Side-chain substitutions in an antibody Fv modelled against a Umboniibacter Hpt domain

A tyrosine stood among the helical residues of the site, near two arginines and a patch of isoleucines. The target was an Hpt domain-containing protein from Umboniibacter, possibly just one domain of it.

Target sequence: MAIALEINTSHFKDICCQQADIASSLLSQIRNDLPEISAALNSNNQDEILFAVHRLLGIGRYCGIGQLVVLSQQLESEGMRGTLNHAKLKELKKLSHQLSQWLDESEAWVANNFR

Starting heavy and light variable domains: VH: QVQLVQSGAEVKKPGASVKVSCKASGYTLTRSDNSWVRQAPGQGLEWMGVIQGSSLTMYAQKLQGRVTMTTDTSTSTAYMELRSLRSDDTAVYYCARELSPEYVVWGQGTTVTVSS VL: DIQMTQSPSSLSASVGDRVTITCRASEDVGDVGSWYQQKPGKAPKLLIYAHGDLATGVPSRFSGSGSGTDFTLTISSLQPEDFATYYCQQELLVITFGQGTKLEIK

Predicted starting complex, target first:
């Protein structure tokens, strides 16, 4: 698709102590969490939506996914002021879906990027 | 009124494990980050890690492999287990929950002493 | 990781003084800097979040400013209850605390 998810490989490898088994475990945990996050983003409860945004911000920081960090941070900051930007929320849902798709292939990615 | 109540002080020998509990009371929100921070005597705050949601954990690099953070949503309790204890793990261990960006609630702290 | 360096490491001041504590991040952390107060034997208390916003219940004599790599915490008129250690924190990439600033009141 037009927007490809970019992971800061150097940052993520540092978080994982350069170890593939740590990376695989962390990515598996994220994959297990994403269905709950996605359901919350699609809900009609603003508090649930903003908490899901906060969780994606954390994932973006941890994985080094700059697009996810920037968009989630903007949505969280605006939400603290009582404004939920629906256009940005739509874009965040797209990034979340791309992350889910990438995670389905993450075992190959780990094998290629960790020794 | 929101409170985090932690389990009591522990005295352990090197090589043992410790599991500290942190129970939320006075609030109904069950979807928050559960962070753990420790402080050795006379030292600063050291972030240990966080459990986000039901299973996503992110640990400080120096603690990878020795720490496990879990939650029990039925009791609104978070747990932190630190294994293979050494004397430099002697510290006060705090749990914290961010209820909103402007309001973070802290537990009272749990003193863990590791000595032979 | 992002390193947070506080200055000064300790200071003594009198009731009524204006006090400024500085935090420098090794990388640009935008507006996700925070300040905590900790009194002896107590858990930390959030004072400032988003580099300049007051946390719930914090007196207006506390203020934060700065962005990017440099943040400050200012107490405009020091009170006896402000004796504490102050920590800066960033949450951009893996949470990091500064080493702390001990404020002693004369």
């Amino acid at each position: 698709m037009a927007i490809a998810l970019e992971i800061n490989t150097s940052h993520f490898k540092d978080i994982c102590c350069q170890q593939a088994d740590i990376a695989s475990s962390l990515l598996s945990q994220i994959r297990n969490d994403l269905p709950e996050i996605s359901a919350a983003l699609n809900s009609n409860n603003q508090d649930e939506i903003l908490f899901a945004v906060h969780r994606l911000l954390g994932i973006g920081r941890y994985c080094g996914i700059g697009q996810l960090v920037v968009l989630s941070q903007q949505l969280e900051s605006e939400g603290m002021r009582g404004t939920l930007n629906h256009a940005k929320l739509k874009e965040l849902k797209k990034l979340s879906h791309q992350l889910s798709q990438w995670l389905d292939e993450s075992e190959a990615w780990v094998a290629n990027n960790f020794r | 009124q929101v409170q985090l109540v932690q389990s009591g002080a522990e005295v352990k020998k090197p090589g043992a494990s410790v599991k500290v509990s942190c129970k939320a009371s006075g609030y109904t929100l069950t979807r928050s980050d559960n962070s753990w921070v420790r402080q050795a005597p006379g030292q600063g705050l050291e972030w240990m890690g966080v459990i986000q949601g039901s299973s996503l954990t992110m640990y400080a690099q120096k603690l990878q492999g020795r720490v496990t953070m879990t939650t029990d949503t039925s009791t609104s309790t978070a747990y932190m287990e630190l294994r293979s204890l050494r004397s430099d793990d002697t510290a006060v261990y705090y749990c914290a929950r961010e209820l909103s960006p402007e309001y973070v609630v802290w537990g009272q702290g749990t003193t863990v002493t590791v000595s032979s | 990781d992002i390193q947070m360096t506080q200055s000064p490491s300790s200071l003594s001041a009198s009731v009524g003084d204006r006090v400024t504590i500085t935090c420098r991040a090794s990388e640009d952390v935008g507006d996700v800097g925070s300040w905590y107060q900790q009194k002896p034997g107590k858990a930390p208390k959030l004072l400032i979040y988003a580099h300049g916003d007051l946390a719930t219940g914090v007196p207006s004599r506390f203020s934060g400013s700065g962005s990017g790599t440099d943040f400050t915490l200012t107490i405009s008129s020091l009170q006896p209850e402000d004796f504490a250690t102050y920590y800066c924190q960033q949450e951009l990439l893996v949470i990091t605390f500064g080493q702390g600033t001990k404020l002693e009141i004369k």

Every structure and binding outcome here was computed, and none was measured. Numbering runs sequentially along each chain rather than by an antibody convention. Binder residues are marked heavy or light, and unmarked residues belong to the target. Each candidate was compared with the parent sequence, the best design up to that point.

1. The first candidate combined heavy L56I, heavy P101Y and light L92M. Heavy Leu56, in CDR-H2, had rested against Gln29, Ile30 and Ile59, heavy Pro101 had no steady contact, and light Leu92 grazed Arg61 and Val69. With these swaps, predicted binding appeared essentially unaffected, and the parent sequence was retained. Heavy Ile56 added Asp33 and Tyr62, heavy Tyr101 met Leu57, Glu76 and Met80, and light Met92 only brushed Arg61. Extra contacts had brought no net benefit.

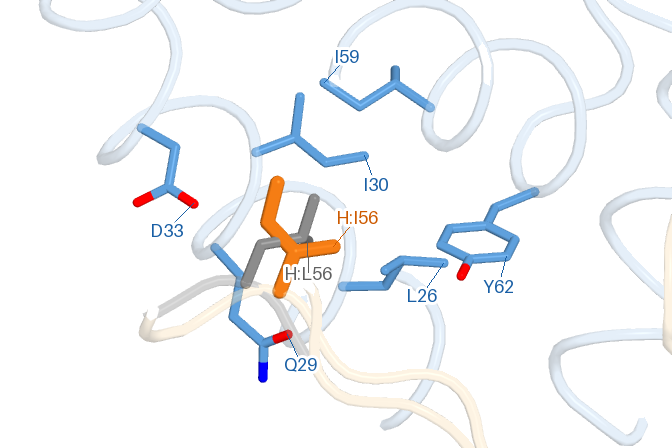
Heavy L56I near target Gln29, Ile30, Ile59 and Tyr62, with the old side chain gray, the new one orange and target residues blue. These views use one predicted model apiece and draw its polar contacts as dashes; some don't hold up in repeat predictions, and the text doesn't count them.

2. Heavy R31Y, Q52E and Y59I came next. Heavy Arg31, in CDR-H1, had lain against Phe51, heavy Gln52 had contacted Arg55 and hydrogen-bonded to its backbone, and heavy Tyr59 had no lasting contact. Swapping these in left a weaker predicted binder. No reliable pose emerged, and the loss could not be assigned to one swap.

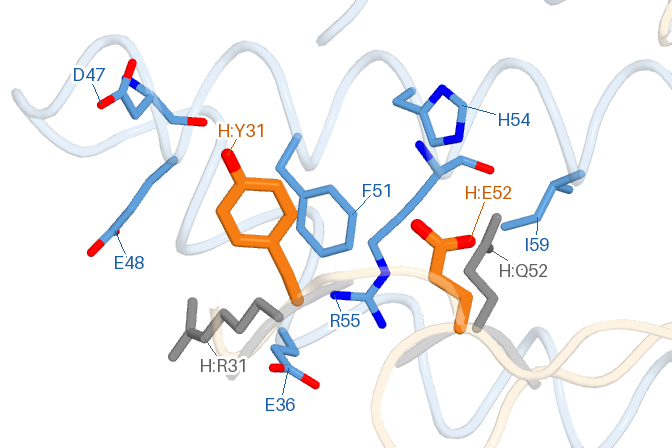
Heavy Q52E and R31Y, overlaid on the parent pose, near target Phe51, His54 and Arg55.

3. Heavy R31Y was then tested alone, removing the arginine beside Phe51. Following this swap, the modelled complex was less stable and had no dependable pose. This change could therefore explain the preceding loss by itself. With Glu48 nearby, a flexible cation probably suited the position better than a rigid ring.

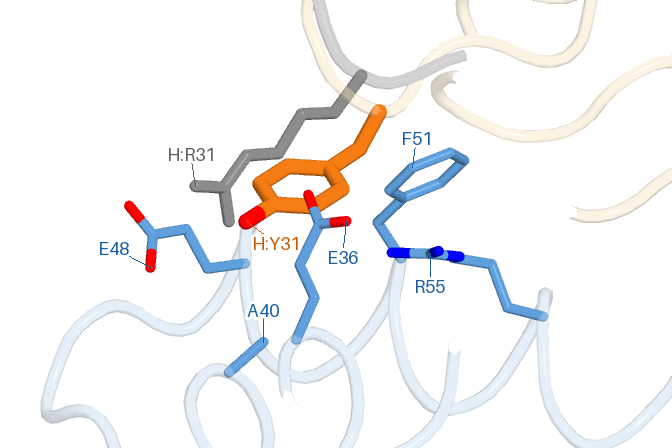
Heavy R31Y, overlaid on the parent pose, near target Glu48 and Phe51.

4. Heavy L56I was also isolated, replacing the leucine against Gln29, Ile30 and Ile59. It proved a large upgrade to predicted binding and became the parent sequence. The isoleucine kept those contacts and reached Tyr62. Hydrogen bonds appeared from heavy Gln52 to Arg55 and from the heavy Ser55 backbone to Gln29, while heavy Asp33 switched from His54 to Tyr62. The β-branched side chain probably seated the loop better, a benefit apparently offset by its companion swaps in the first candidate.

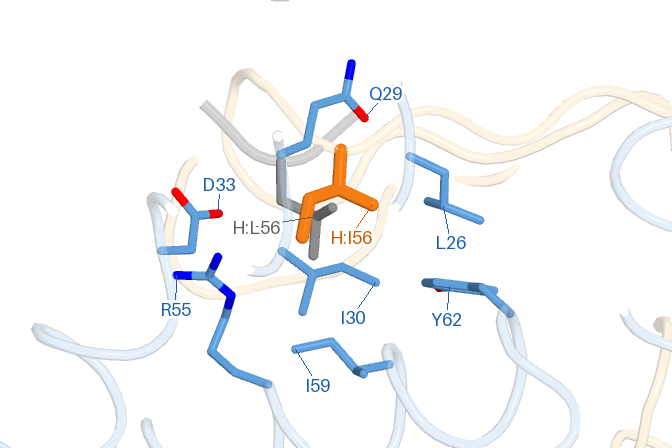
Heavy L56I among target Gln29, Ile30, Ile59 and Tyr62.

5. Heavy S55A, E98T and S100I were combined. Heavy Ser55 had hydrogen-bonded to Gln29 and target Asp33. In CDR-H3, heavy Glu98 had touched His54 and paired with Arg61, despite lying near the like-charged Glu76, and heavy Ser100 had touched Met80. The variant's predicted affinity decreased sharply, leaving no credible pose. Losing the serine hydroxyl or the salt bridge could each have contributed.

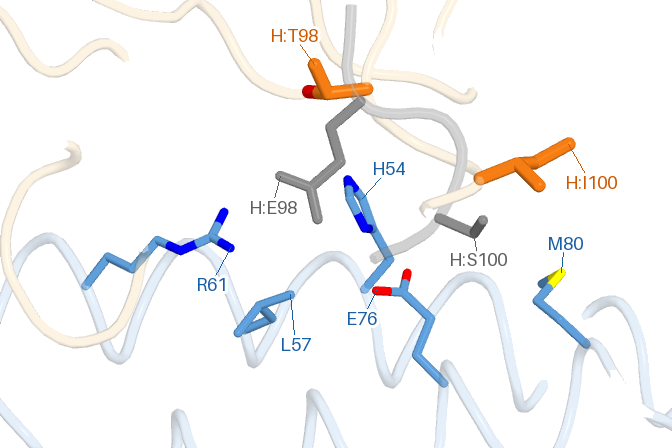
Heavy E98T and S100I near target His54, Arg61, Glu76 and Met80.

6. This candidate carried heavy R31M, heavy S55L and light L92H. In the parent sequence, heavy Arg31 paired with Glu48 and touched Phe51, heavy Ser55 bonded to Gln29 and target Asp33, and light Leu92 covered Gly66. In their presence, modelled binding appeared greatly diminished. The pose was unresolved, but neither methionine nor leucine could have reproduced the polar side-chain bonds they displaced.

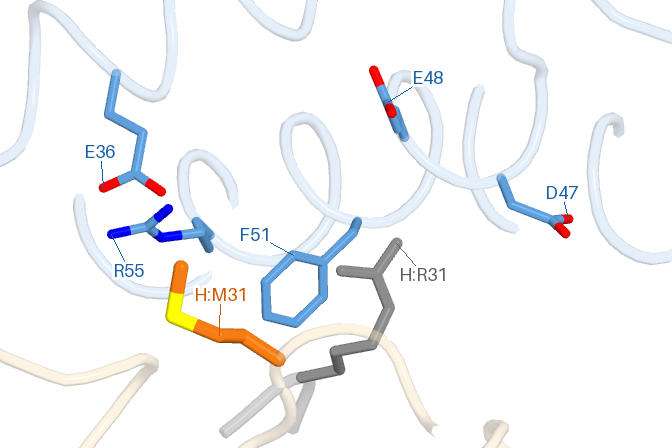
Heavy R31M near target Glu48 and Phe51.

7. Light Y49F and E91K altered a framework tyrosine hydrogen-bonded to Ser77 and a CDR-L3 glutamate paired with Arg61. Swapping them in gave a weaker predicted binder. Light Phe49 had no steady contact, and light Lys91 bonded to Arg61 through its backbone while bringing like charges together. The hydrogen bonds gained with heavy Ile56 also disappeared. Repulsion and the missing hydroxyl were both plausible causes.

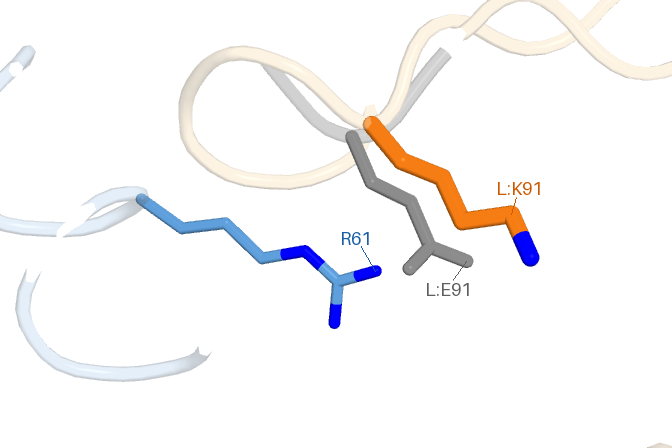
Light E91K beside target Arg61.

8. Heavy I56D and E102D replaced the isoleucine against Gln29, Ile30, Ile59 and Tyr62 and shortened a glutamate paired with Arg81. Following these swaps, the computed complex was far less stable, with no trustworthy pose. A carboxylate in the nonpolar patch, near target Asp33, was probably costly, although the shorter acid may also have missed Arg81.

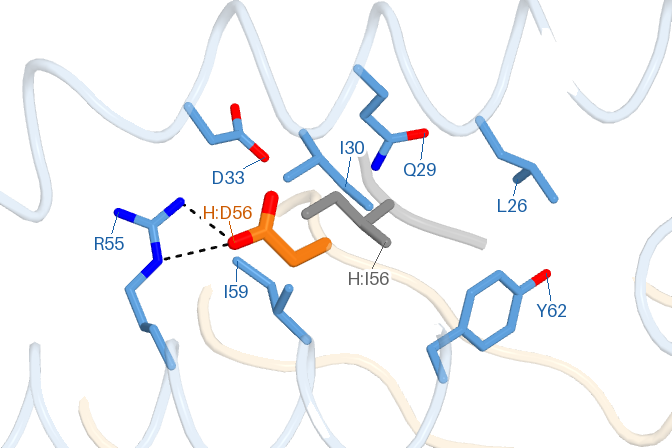
Heavy I56D near target Ile30, Asp33, Ile59 and Tyr62.

9. Heavy E102Y alone replaced the salt-bridge partner of Arg81. It amounted to a downgrade in predicted binding. The tyrosine only skimmed Ser77, Met80 and Arg81, and hydrogen bonds to Arg55, Gln29 and His11 were lost elsewhere. Loose aromatic contact apparently could not replace the charge pair.

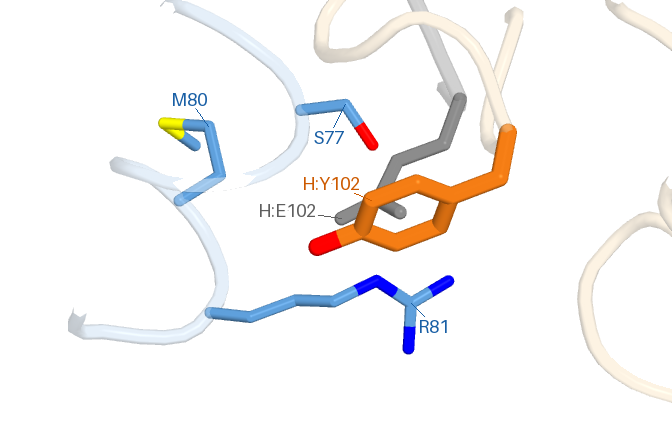
Heavy E102Y near target Ser77, Met80 and Arg81.

10. Heavy T57N changed a CDR-H2 residue whose backbone hydrogen-bonded to Gln29. The variant's expected affinity fell steeply, and no convincing pose remained. Asparagine has the same backbone groups, so the contact alone did not explain this. Threonine may have helped shape the loop.

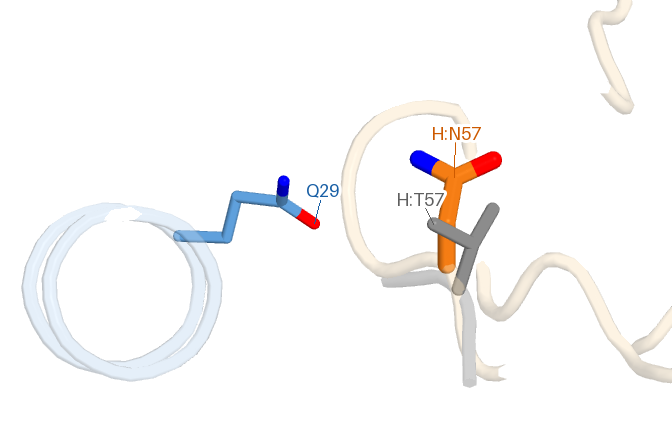
Heavy T57N beside target Gln29.

11. Heavy Q52N and E98D each removed one methylene. Heavy Gln52 had hydrogen-bonded to Arg55 and touched Tyr62, while heavy Glu98 had reached His54 and Arg61. With both shortened, predicted binding appeared severely diminished and the pose became uncertain. Since the functional groups were preserved, reach probably mattered at one or both positions.

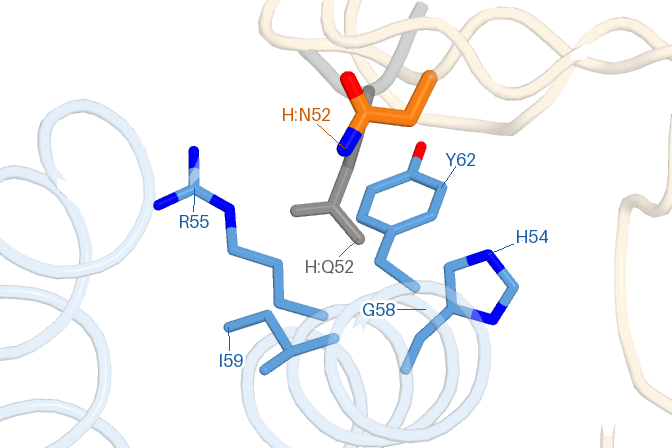
Heavy Q52N near target Arg55 and Tyr62.

12. Heavy I56R was joined by light E27V and D31H in CDR-L1. Heavy Ile56 had occupied the patch around Ile30 and Ile59, light Glu27 had hydrogen-bonded to His11, and light Asp31 had grazed Gln73. Swapping these in left a much weaker predicted binder without a settled pose. As with aspartate, charge at heavy position 56 was a likely burden, though it was not isolated.

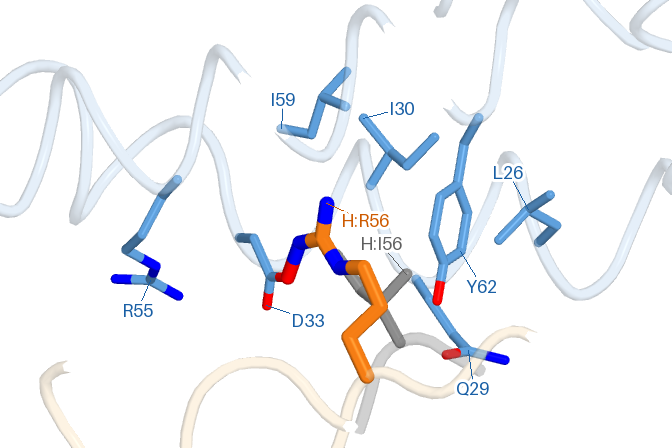
Heavy I56R near target Ile30, Ile59 and Tyr62.

13. Heavy Q52K and E98V revisited the partners of Arg55 and Arg61, respectively. Following these swaps, the modelled complex was much less stable and could not be placed reliably. Lysine would have brought positive charge toward Arg55, while valine could not pair with Arg61. Either might have been responsible.

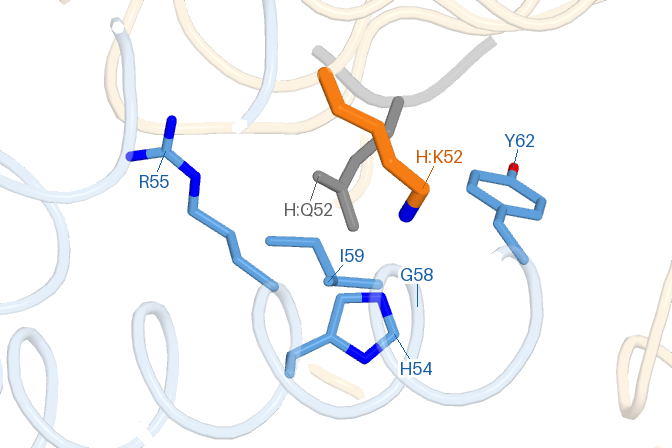
Heavy Q52K near target His54, Arg55 and Tyr62.

14. Heavy Y59L changed a CDR-H2 residue with no steady target contact. It was a large downgrade to predicted binding. Leucine made no lasting contact either, yet the hydrogen bonds gained with heavy Ile56 vanished and heavy Asp33 returned to His54. The tyrosine may have supported the loop indirectly.

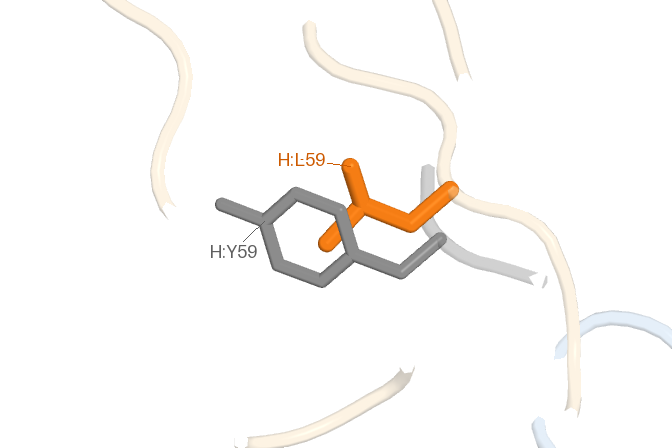
Heavy Y59L, with no target residue close enough to be drawn.

15. Light E91L and L92Y replaced the glutamate paired with Arg61 and the leucine over Gly66. The variant's predicted affinity increased, and it became the parent sequence. Light Leu91 lay against Arg61 and bonded to it through the backbone, while light Tyr92 covered Gly66 and Val69. Heavy Gln61 gained a bond to the Asp14 backbone, and heavy Glu98 no longer crowded Glu76, although heavy Gln52 lost one bond to Arg55. The light-chain salt bridge thus seemed dispensable, perhaps offset by broader packing.

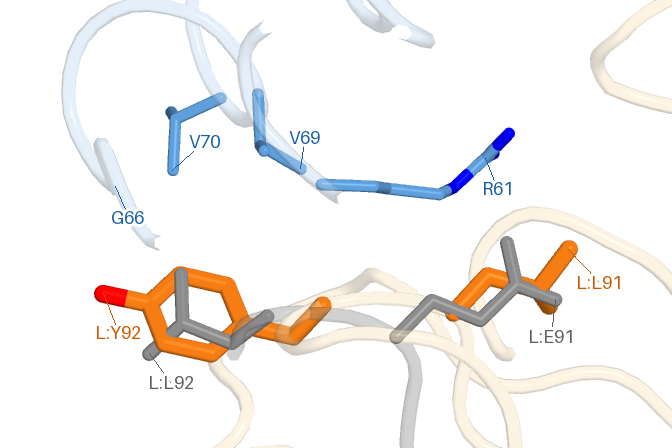
Light L92Y and E91L near target Arg61, Gly66, Val69 and Val70.

16. Light D53E, L91T and L93M were combined. Light Asp53, in CDR-L2, had paired with Arg81, light Leu91 had contacted Arg61, and light Leu93 had touched His11 and Gly64. In their presence, predicted binding appeared enhanced, and all were kept. Light Glu53 only brushed Arg81, which gained a hydrogen bond from light Tyr49. Light Thr91 preserved the Arg61 contacts, and light Met93 lay against His11 and Ile15. Methionine's flexible reach may have helped, but no swap could be credited individually.

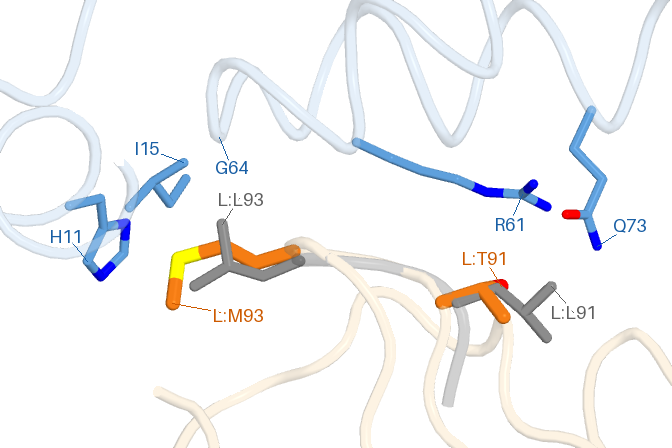
Light L93M and L91T near target His11, Ile15 and Arg61.

This last candidate was the best overall, with a confidently modelled interface and far better predicted binding than the start. It carried heavy L56I and light D53E, E91T, L92Y and L93M.

Final sequences: VH: QVQLVQSGAEVKKPGASVKVSCKASGYTLTRSDNSWVRQAPGQGLEWMGVIQGSSITMYAQKLQGRVTMTTDTSTSTAYMELRSLRSDDTAVYYCARELSPEYVVWGQGTTVTVSS VL: DIQMTQSPSSLSASVGDRVTITCRASEDVGDVGSWYQQKPGKAPKLLIYAHGELATGVPSRFSGSGSGTDFTLTISSLQPEDFATYYCQQTYMVITFGQGTKLEIK

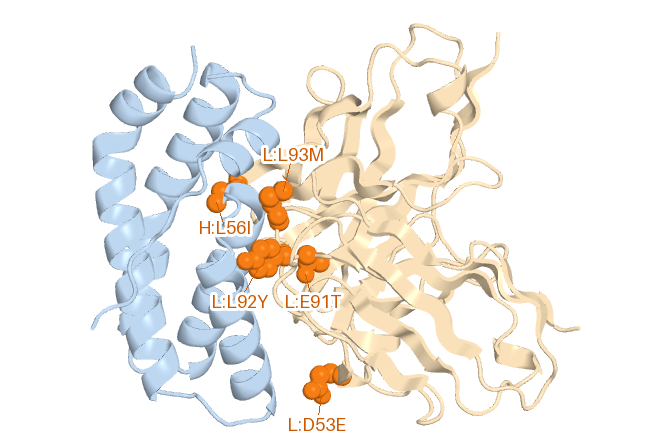
The final complex, with the target pale blue, the binder pale orange and side chains differing from the start as orange spheres.

The predictions favored a branched hydrophobe at heavy 56, against Ile30, Ile59 and Tyr62, in a loop retaining heavy Thr57 and Tyr59. They also favored complementary charges, with heavy Arg31 facing Glu48 and heavy Glu102 facing Arg81. Less directly, they supported keeping heavy Gln52, Ser55 and Glu98 for Arg55, target Asp33 and Arg61, respectively. In CDR-L3, the preferred combination was a neutral residue at light 91 beside Arg61, an aromatic at light 92 over Gly66, and methionine at light 93 against His11 and Ile15. The models argued against tyrosine in place of those heavy-chain charges and, from combined swaps only, against charge at heavy 56, lysine facing the target's arginines, and shortened polar side chains at heavy 52 and 98.